How does a small helical protein grip a surface where aromatic and aliphatic side chains lie among glutamines, serines and histidines? It has to cover the greasy patches without stranding polar groups that would otherwise bond to water. That is the problem posed by this target, a putative pentatricopeptide protein from Rosa, to a three-helix minibinder of 63 residues.

Target sequence: MSMDADPNVTTLVTVLSSCSSLRAFKLGKAVHGHCLRNVHKCNMILDNAMLDFYLRCGSLVAARYLFVIMPKRDFVSWSSMVGGYAHRGLCEEAMRLFQQLVLGWEVEPNEATIVNVLSACSSVCSLSSSQQVHFYVSTQPDLMVNSNVGNAWINMYVRSGHLGMAISVFKALECKDFI

Starting binder: SSEKMRFFKQVFEKVKRKGKMTKEVFKNSIRFLELVLEKQDFSEEDEESLFSLIDKFKEILNQ

Predicted starting complex, target first:
């Protein structure tokens, strides 16, 4: 059993998930305050639920603060933050987080993180950012590149007038090469 | 442009330190960098940096 099955933590996570869905910002903040006073053991699932709450209720400043002070961050933590910036169209901020993730030693980016960053880059047509993500992926033979990632690159390169790059990605998808 | 080149170099150094520099990685990275150069949208300084990075990859690949 890799997850802490503490019933109090499970209840708090469920309440936070409900607060996120209902946009109950005041209640979710009260739950956070309760956690600070009463939950003394680090719990990644609870921390990630809190992070998701702040991201969904529109308090990006609070989410960033929580992310910075978390004792440990996993791929859910990083993907949530990158996704939060990406869904708001904040490509530069999403890229900054992506660069921190890539150059750090905590976790490796997964497919979801790559898709989120590319989504942000597409919204502002940032060729430079897209090429940075592409280069990183080219150095990672173990990272699964699926048609969603490949199609996002093809679309970006075509829209930017870089047909050579688009064709290269298309051929790599047909040959199931990692690029 | 200069930020992109700095990132490329930082990624290279991290992958090198992790010991995951395989012949496949060098081949994929060379292919990508050569395609980026094909458009010739870089300053002379950035272009020289790209050629230098490609040369480093090729040297390692041929050892």
């Amino acid at each position: 059993m890799s997850m802490d099955a503490d019933p109090n933590v499970t209840t708090l996570v469920t309440v936070l998930s409900s607060c996120s869905s209902l946009r109950a910002f005041k209640l979710g903040k009260a739950v956070h305050g309760h956690c600070l006073r009463n939950v003394h053991k680090c719990n990644m699932i609870l921390d990630n639920a809190m992070l998701d709450f702040y991201l969904r209720c529109g308090s990006l400043v609070a989410a960033r603060y929580l992310f910075v002070i978390m004792p440990k961050r996993d791929f859910v933590s990083w993907s949530s933050m990158v996704g939060g910036y990406a869904h708001r169209g904040l490509c530069e901020e999403a890229m900054r987080l992506f660069q921190q993730l890539v150059l750090g030693w905590e976790v490796e980016p997964n497919e979801a993180t790559i898709v989120n960053v590319l989504s942000a880059c597409s919204s502002v047509c940032s060729l430079s950012s897209s090429q940075q993500v592409h280069f990183y992926v080219s150095t990672q033979p173990d990272l699964m590149v699926n048609s969603n990632v490949g199609n996002a690159w093809i679309n970006m390169y075509v829209r930017s007038g870089h047909l050579g790059m688009a064709i290269s990605v298309f051929k790599a998808l047909e040959c199931k090469d990692f690029i | 442009s200069s930020e992109k080149m700095r990132f490329f170099k930082q990624v290279f150094e991290k992958v090198k330190r992790k010991g995951k520099m395989t012949k496949e990685v060098f081949k994929n990275s060379i292919r990508f960098l050569e395609l980026v150069l094909e458009k010739q949208d870089f300053s002379e300084e950035d272009e020289e940096s790209l050629f230098s990075l490609i040369d480093k990859f090729k040297e390692i690949l041929n050892q």

All structures and effects on binding described here are computed predictions, not laboratory measurements. Each variant is made from, and compared with, the best design so far, called the parent. Edits always refer to binder residues.

## Variant 1: K14V/K18M

What happens when two helix 1 lysines become hydrophobic, in K14V/K18M?

The variant is a much poorer predicted binder. In the parent, K14 hydrogen-bonds to the backbone of target V102 and G104, K18 forms a salt bridge with target E108, and both lie against target W105. Valine and methionine cannot supply those polar bonds, a plausible cause, though the variant cannot be placed reliably on the target.

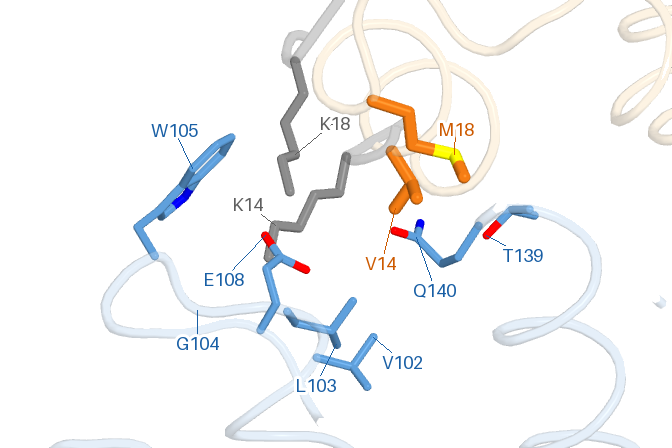
K14V/K18M laid onto the parent's pose near target V102, G104, W105 and E108, with old side chains gray, new ones orange and target residues blue. These views use one predicted model apiece and draw its polar contacts as dashes; a bond that most other predictions lack is treated as absent in the text.

## Variant 2: F7L/Q10R

How does helix 1 respond to F7L/Q10R?

This pair makes a far poorer predicted binder, with no dependable pose. The parent's F7 nestles among target Q99, V102, L103 and Q132, while its Q10 touches target L103. Leucine may fill the ring's space incompletely, but the arginine could also contribute.

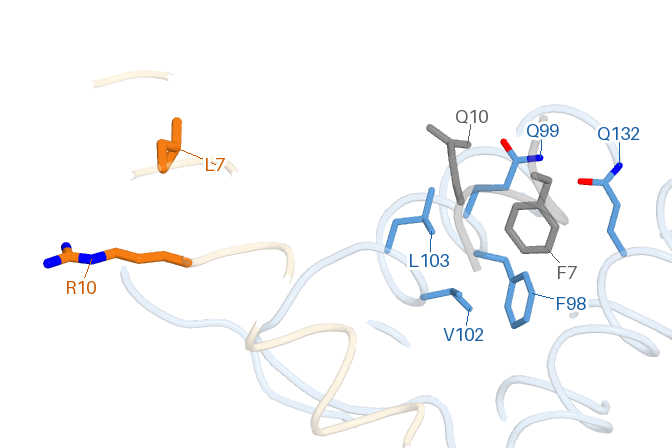
F7L/Q10R laid onto the parent's pose beside target Q99, V102, L103 and Q132.

## Variant 3: F7L/K18R

What if that leucine comes with a charge-preserving edit, as F7L/K18R?

Again the result is a much poorer predicted binder whose placement is uncertain. Arginine could in principle keep the salt bridge to target E108, so suspicion falls on the recurring loss of the binder's F7 ring, although neither edit is tested alone.

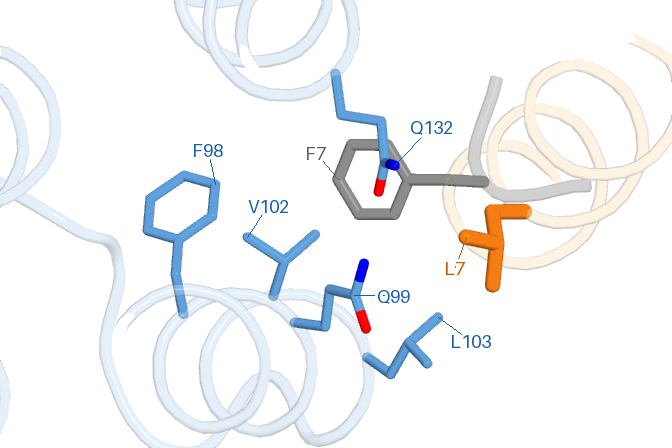
F7L with target F98, Q99, V102, L103 and Q132.

## Variant 4: Q10R/F32H

Where does Q10R/F32H leave the design?

It is a poorer predicted binder. On helix 1, R10 still touches target L103. On helix 2, F32 lies against target Q131, H134, F135 and M165; histidine keeps H134 and F135, hydrogen-bonding to the former, but lets go of the others. The new bond may not repay the lost packing.

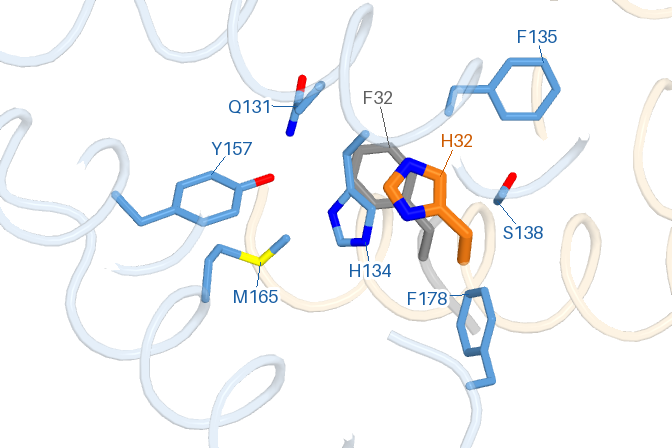
F32H among target Q131, H134, F135 and M165.

## Variant 5: F7L/K14R/E24Q

What do three chemically mild edits, F7L/K14R/E24Q, add up to?

They give a far poorer predicted binder, without a trustworthy pose. The parent's E24, on helix 2, only grazes target P141, whereas its K14 bonds to the target backbone in a geometry arginine might not match. Every variant containing F7L has fared badly, which suggests, without proving, that the ring matters.

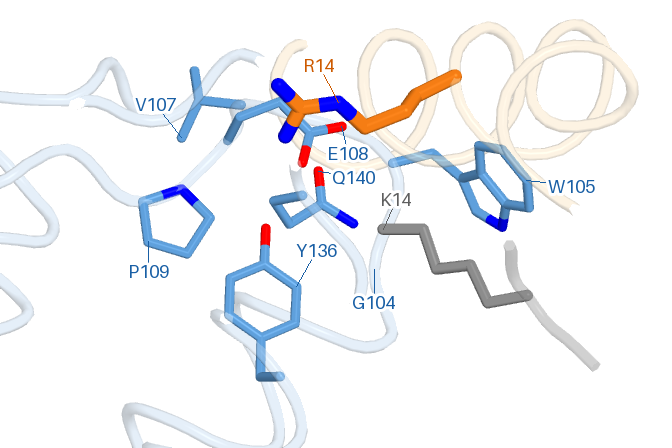
K14R laid onto the parent's pose near target G104, W105 and E108.

## Variant 6: K4E/K39E/F51N

What follows from K4E/K39E/F51N, one edit in each helix?

A poorer predicted binder results, and its contacts are unresolved. In the parent, K4 hydrogen-bonds to target Q131 and rests on S128 and Q132, while binder K39 touches target H162. Binder F51 has no consistent target contact. Either charge reversal, or a disturbance of the binder's own fold, could be responsible.

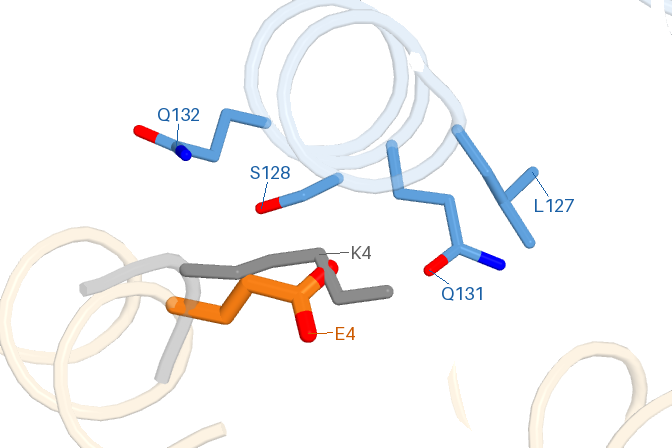
K4E beside target S128, Q131 and Q132.

## Variant 7: K4Y/K18R/L33K

How does K4Y/K18R/L33K compare with the parent?

It is a much poorer predicted binder and finds no convincing pose. The parent's L33, on helix 2, sits against target F135, so lysine there may push a charge into a hydrophobic cluster. The other edits might also upset the bonds to target Q131 and E108.

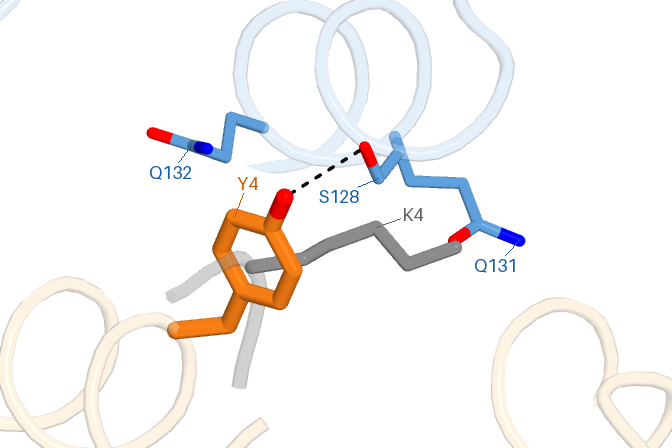
K4Y with target S128, Q131 and Q132.

## Variant 8: V11I/R31K/D41Q

What is the effect of V11I/R31K/D41Q?

The design becomes a poorer predicted binder. In the parent, V11 on helix 1 meets target F135 and Y136, R31 on helix 2 just brushes the target, and D41 in a loop makes no lasting contact. Crowding by the larger isoleucine is a reasonable guess, but there is no reliable pose to check it against.

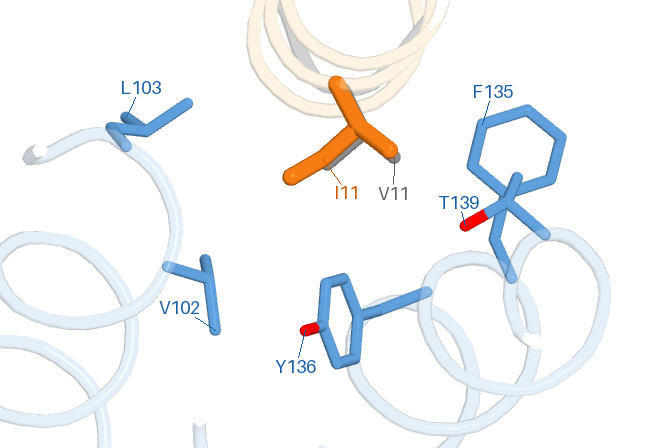
V11I near target V102, L103, F135 and Y136.

## Variant 9: V36L/K39E

What does V36L/K39E do at the end of helix 2?

It yields a far better predicted binder and becomes the parent. Where V36 only skims target Q131 and M165, the longer leucine settles against Q131. Binder E39 keeps the contact with target H162, adds G164, and hydrogen-bonds to the backbone of G164 and M165. Binder L35 also reaches target G164.

A carboxylate can accept hydrogen bonds from backbone NH groups, as lysine cannot, which may explain part of the gain. Yet K39E also appears in the poorer variant 6, so the credit belongs to the pair.

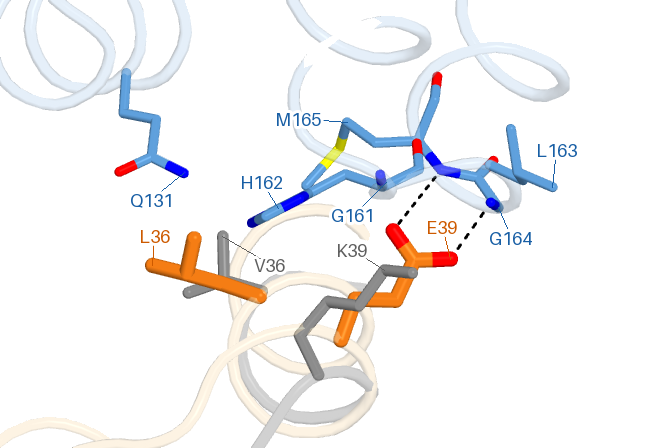
V36L/K39E with target Q131, H162, G164 and M165.

## Variant 10: K4Q/F32Y/F51Y

How does this parent take K4Q/F32Y/F51Y?

The variant is a better predicted binder, and all three edits are carried forward. Binder Q4 preserves the lysine's contacts, including the hydrogen bond to target Q131, and binder Y51 still has no steady partner on the target. Binder Y32 retains target H134, F135 and M165, trades Q131 for I179, and hydrogen-bonds to Y157.

Adding a hydroxyl while keeping the six-membered ring seems the likeliest benefit, though it is not isolated. Elsewhere, binder Q40 gains target H162, while binder E24 leaves target F178 and the like-charged D177, and binder L35 leaves target G164.

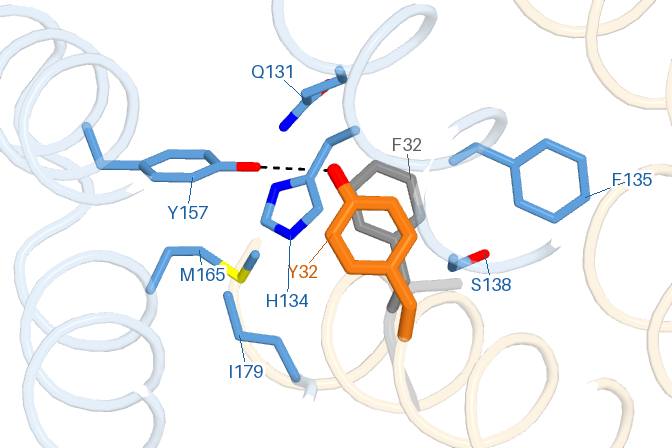
F32Y among target H134, F135, Y157, M165 and I179.

## Variant 11: K27R/S49V

What difference does K27R/S49V make?

It is about as good a predicted binder as the parent, which is retained. These positions, on helices 2 and 3, make no persistent target contact before or after, consistent with the unchanged outcome.

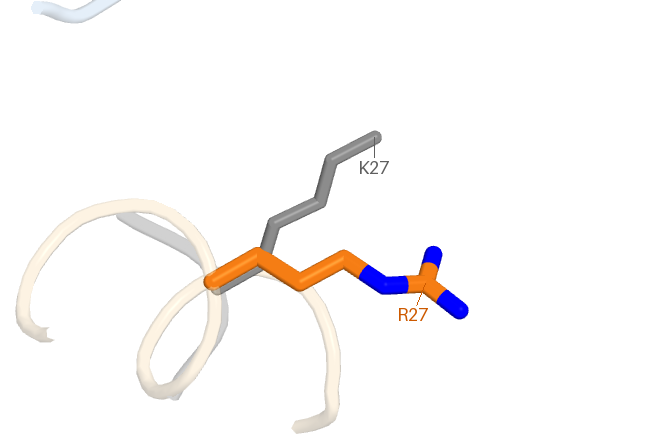
K27R, with no target residue near enough to draw.

## Variant 12: F8A/Y32F/E39N

What comes of F8A/Y32F/E39N?

A much poorer predicted binder emerges, with no well-defined pose. Alanine removes a helix 1 ring that lies against target Q131, Q132 and F135. Phenylalanine cannot bond to target Y157, and asparagine shortens the side chain touching target G164 and M165. Since earlier parents manage with F32, that reversion is unlikely to explain everything.

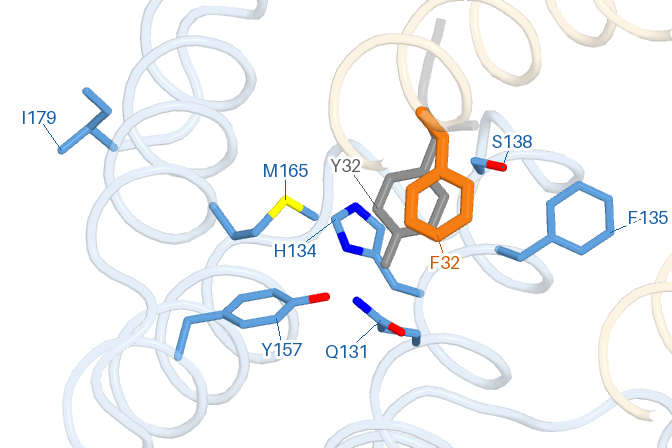
Y32F with target H134, F135, Y157 and M165.

## Variant 13: Y32I/E39F

Suppose helix 2 becomes more hydrophobic through Y32I/E39F: what then?

This is a far poorer predicted binder. Binder I32 touches target H134 and S138 but gives up F135, M165, I179 and the bond to Y157. Binder F39 still rests on target G164 and M165, so the missing ring at position 32 looks the costlier change. Binder S29 also loses its bond to the backbone of target S138, and binder Q40 its contact with target H162.

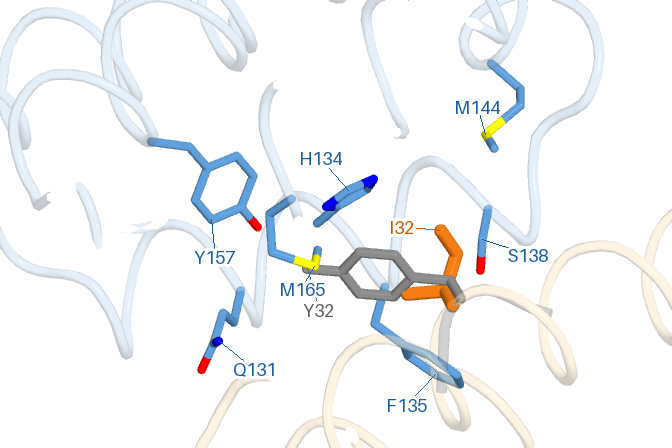
Y32I beside target H134, F135, S138 and Y157.

## Variant 14: K14L/V15K/R31W

How does K14L/V15K/R31W fare?

It comes out a poorer predicted binder. Binder L14 keeps target W105 but loses L103 and the backbone bonds to V102 and G104. Binder K15 touches target T139 as valine does, and position 31 exchanges target I179 for M144 and S168.

The salt bridge to target E108 passes from binder K18 to K20, and binder S29 loses its bond to the target backbone. The added contacts apparently fail to make up for the missing hydrogen bonds.

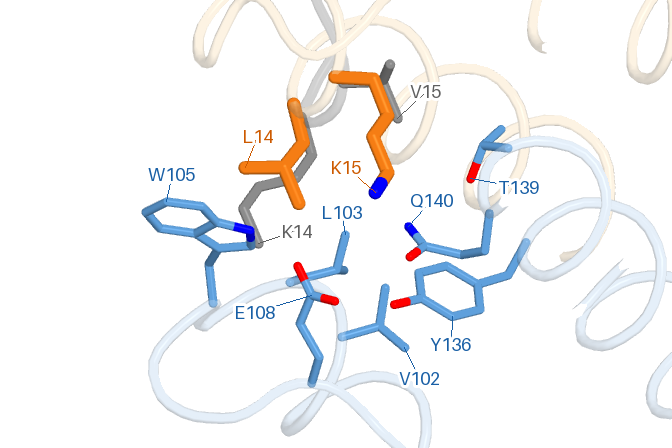
K14L/V15K near target V102, W105, E108 and T139.

## Variant 15: V11I/R31E

What happens with V11I/R31E?

The pair produces a much poorer predicted binder. Binder I11 keeps target F135 and Y136 and adds V102 and L103, but extra contact may mean crowding. Binder E31 abandons target I179, perhaps repelled by nearby D177. The binder's links from S29 to the target backbone and from Q40 to target H162 also vanish. Both variants containing V11I alter position 31 as well, so the causes stay entangled.

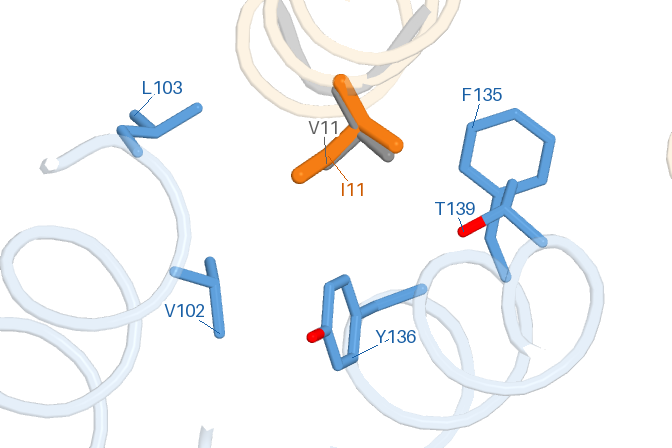
V11I among target V102, L103, F135 and Y136.

## Variant 16: S29T/L35F

What does added bulk on helix 2, as S29T/L35F, bring?

The variant is a poorer predicted binder. Binder T29 still hydrogen-bonds to target S138 and now touches F135, but loses the bond to the S138 backbone. Binder F35 adds target S168 to M165 and I179, while binder E39 and Q40 slip off target G164 and H162, respectively. The larger side chains may prop the end of the helix away from the target.

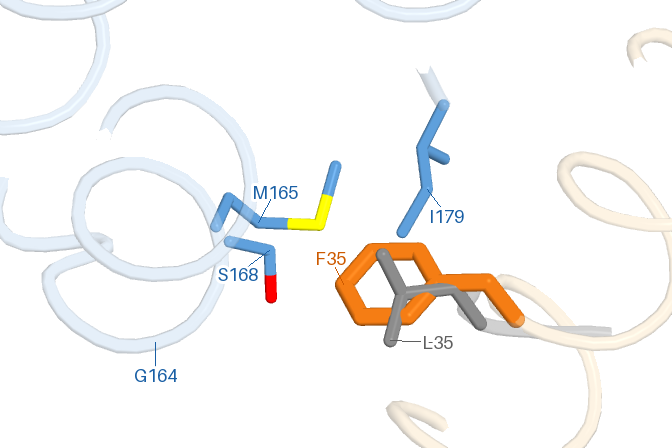
L35F with target G164, M165, S168 and I179.

## What the target wants

The best design is variant 10, a far better predicted binder than the start, with a confidently modelled interface. It carries K4Q/F32Y/V36L/K39E/F51Y.

Final binder: SSEQMRFFKQVFEKVKRKGKMTKEVFKNSIRYLELLLEEQDFSEEDEESLYSLIDKFKEILNQ

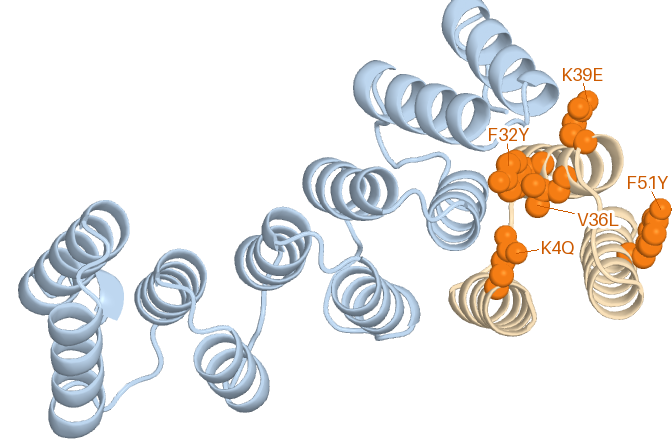
The whole final complex, with the target pale blue, the binder pale orange and side chains that differ from the start as orange spheres.

The predictions favor a hydrophobic center around target F135, supplied by binder F8, V11, Y32, L33 and F57. On helix 1, they favor an aromatic F7 against target V102 and L103, with lysines at 14 and 18 to reach the target's backbone, W105 and E108. At binder position 4, either glutamine or lysine can hydrogen-bond to target Q131.

On helix 2, the preferred set is a small S29 bonding to target S138, a tyrosine at 32 that both packs and bonds to target Y157, leucines at 35 and 36, and a glutamate at 39 beside target G164 and M165. That glutamate still packs there in the final model, although its backbone bonds from variant 9 no longer appear. Binder R31 rests on target I179, while positions 27 and 49 tolerate the edits tried.

The predictions disfavor shrinking the interface aromatics, making the helix 1 lysines at 14 and 18 hydrophobic, placing a charge at 33 or an acid at 31, and adding bulk at 11, 29 or 35. Because every variant combines edits, each of these preferences is an inference.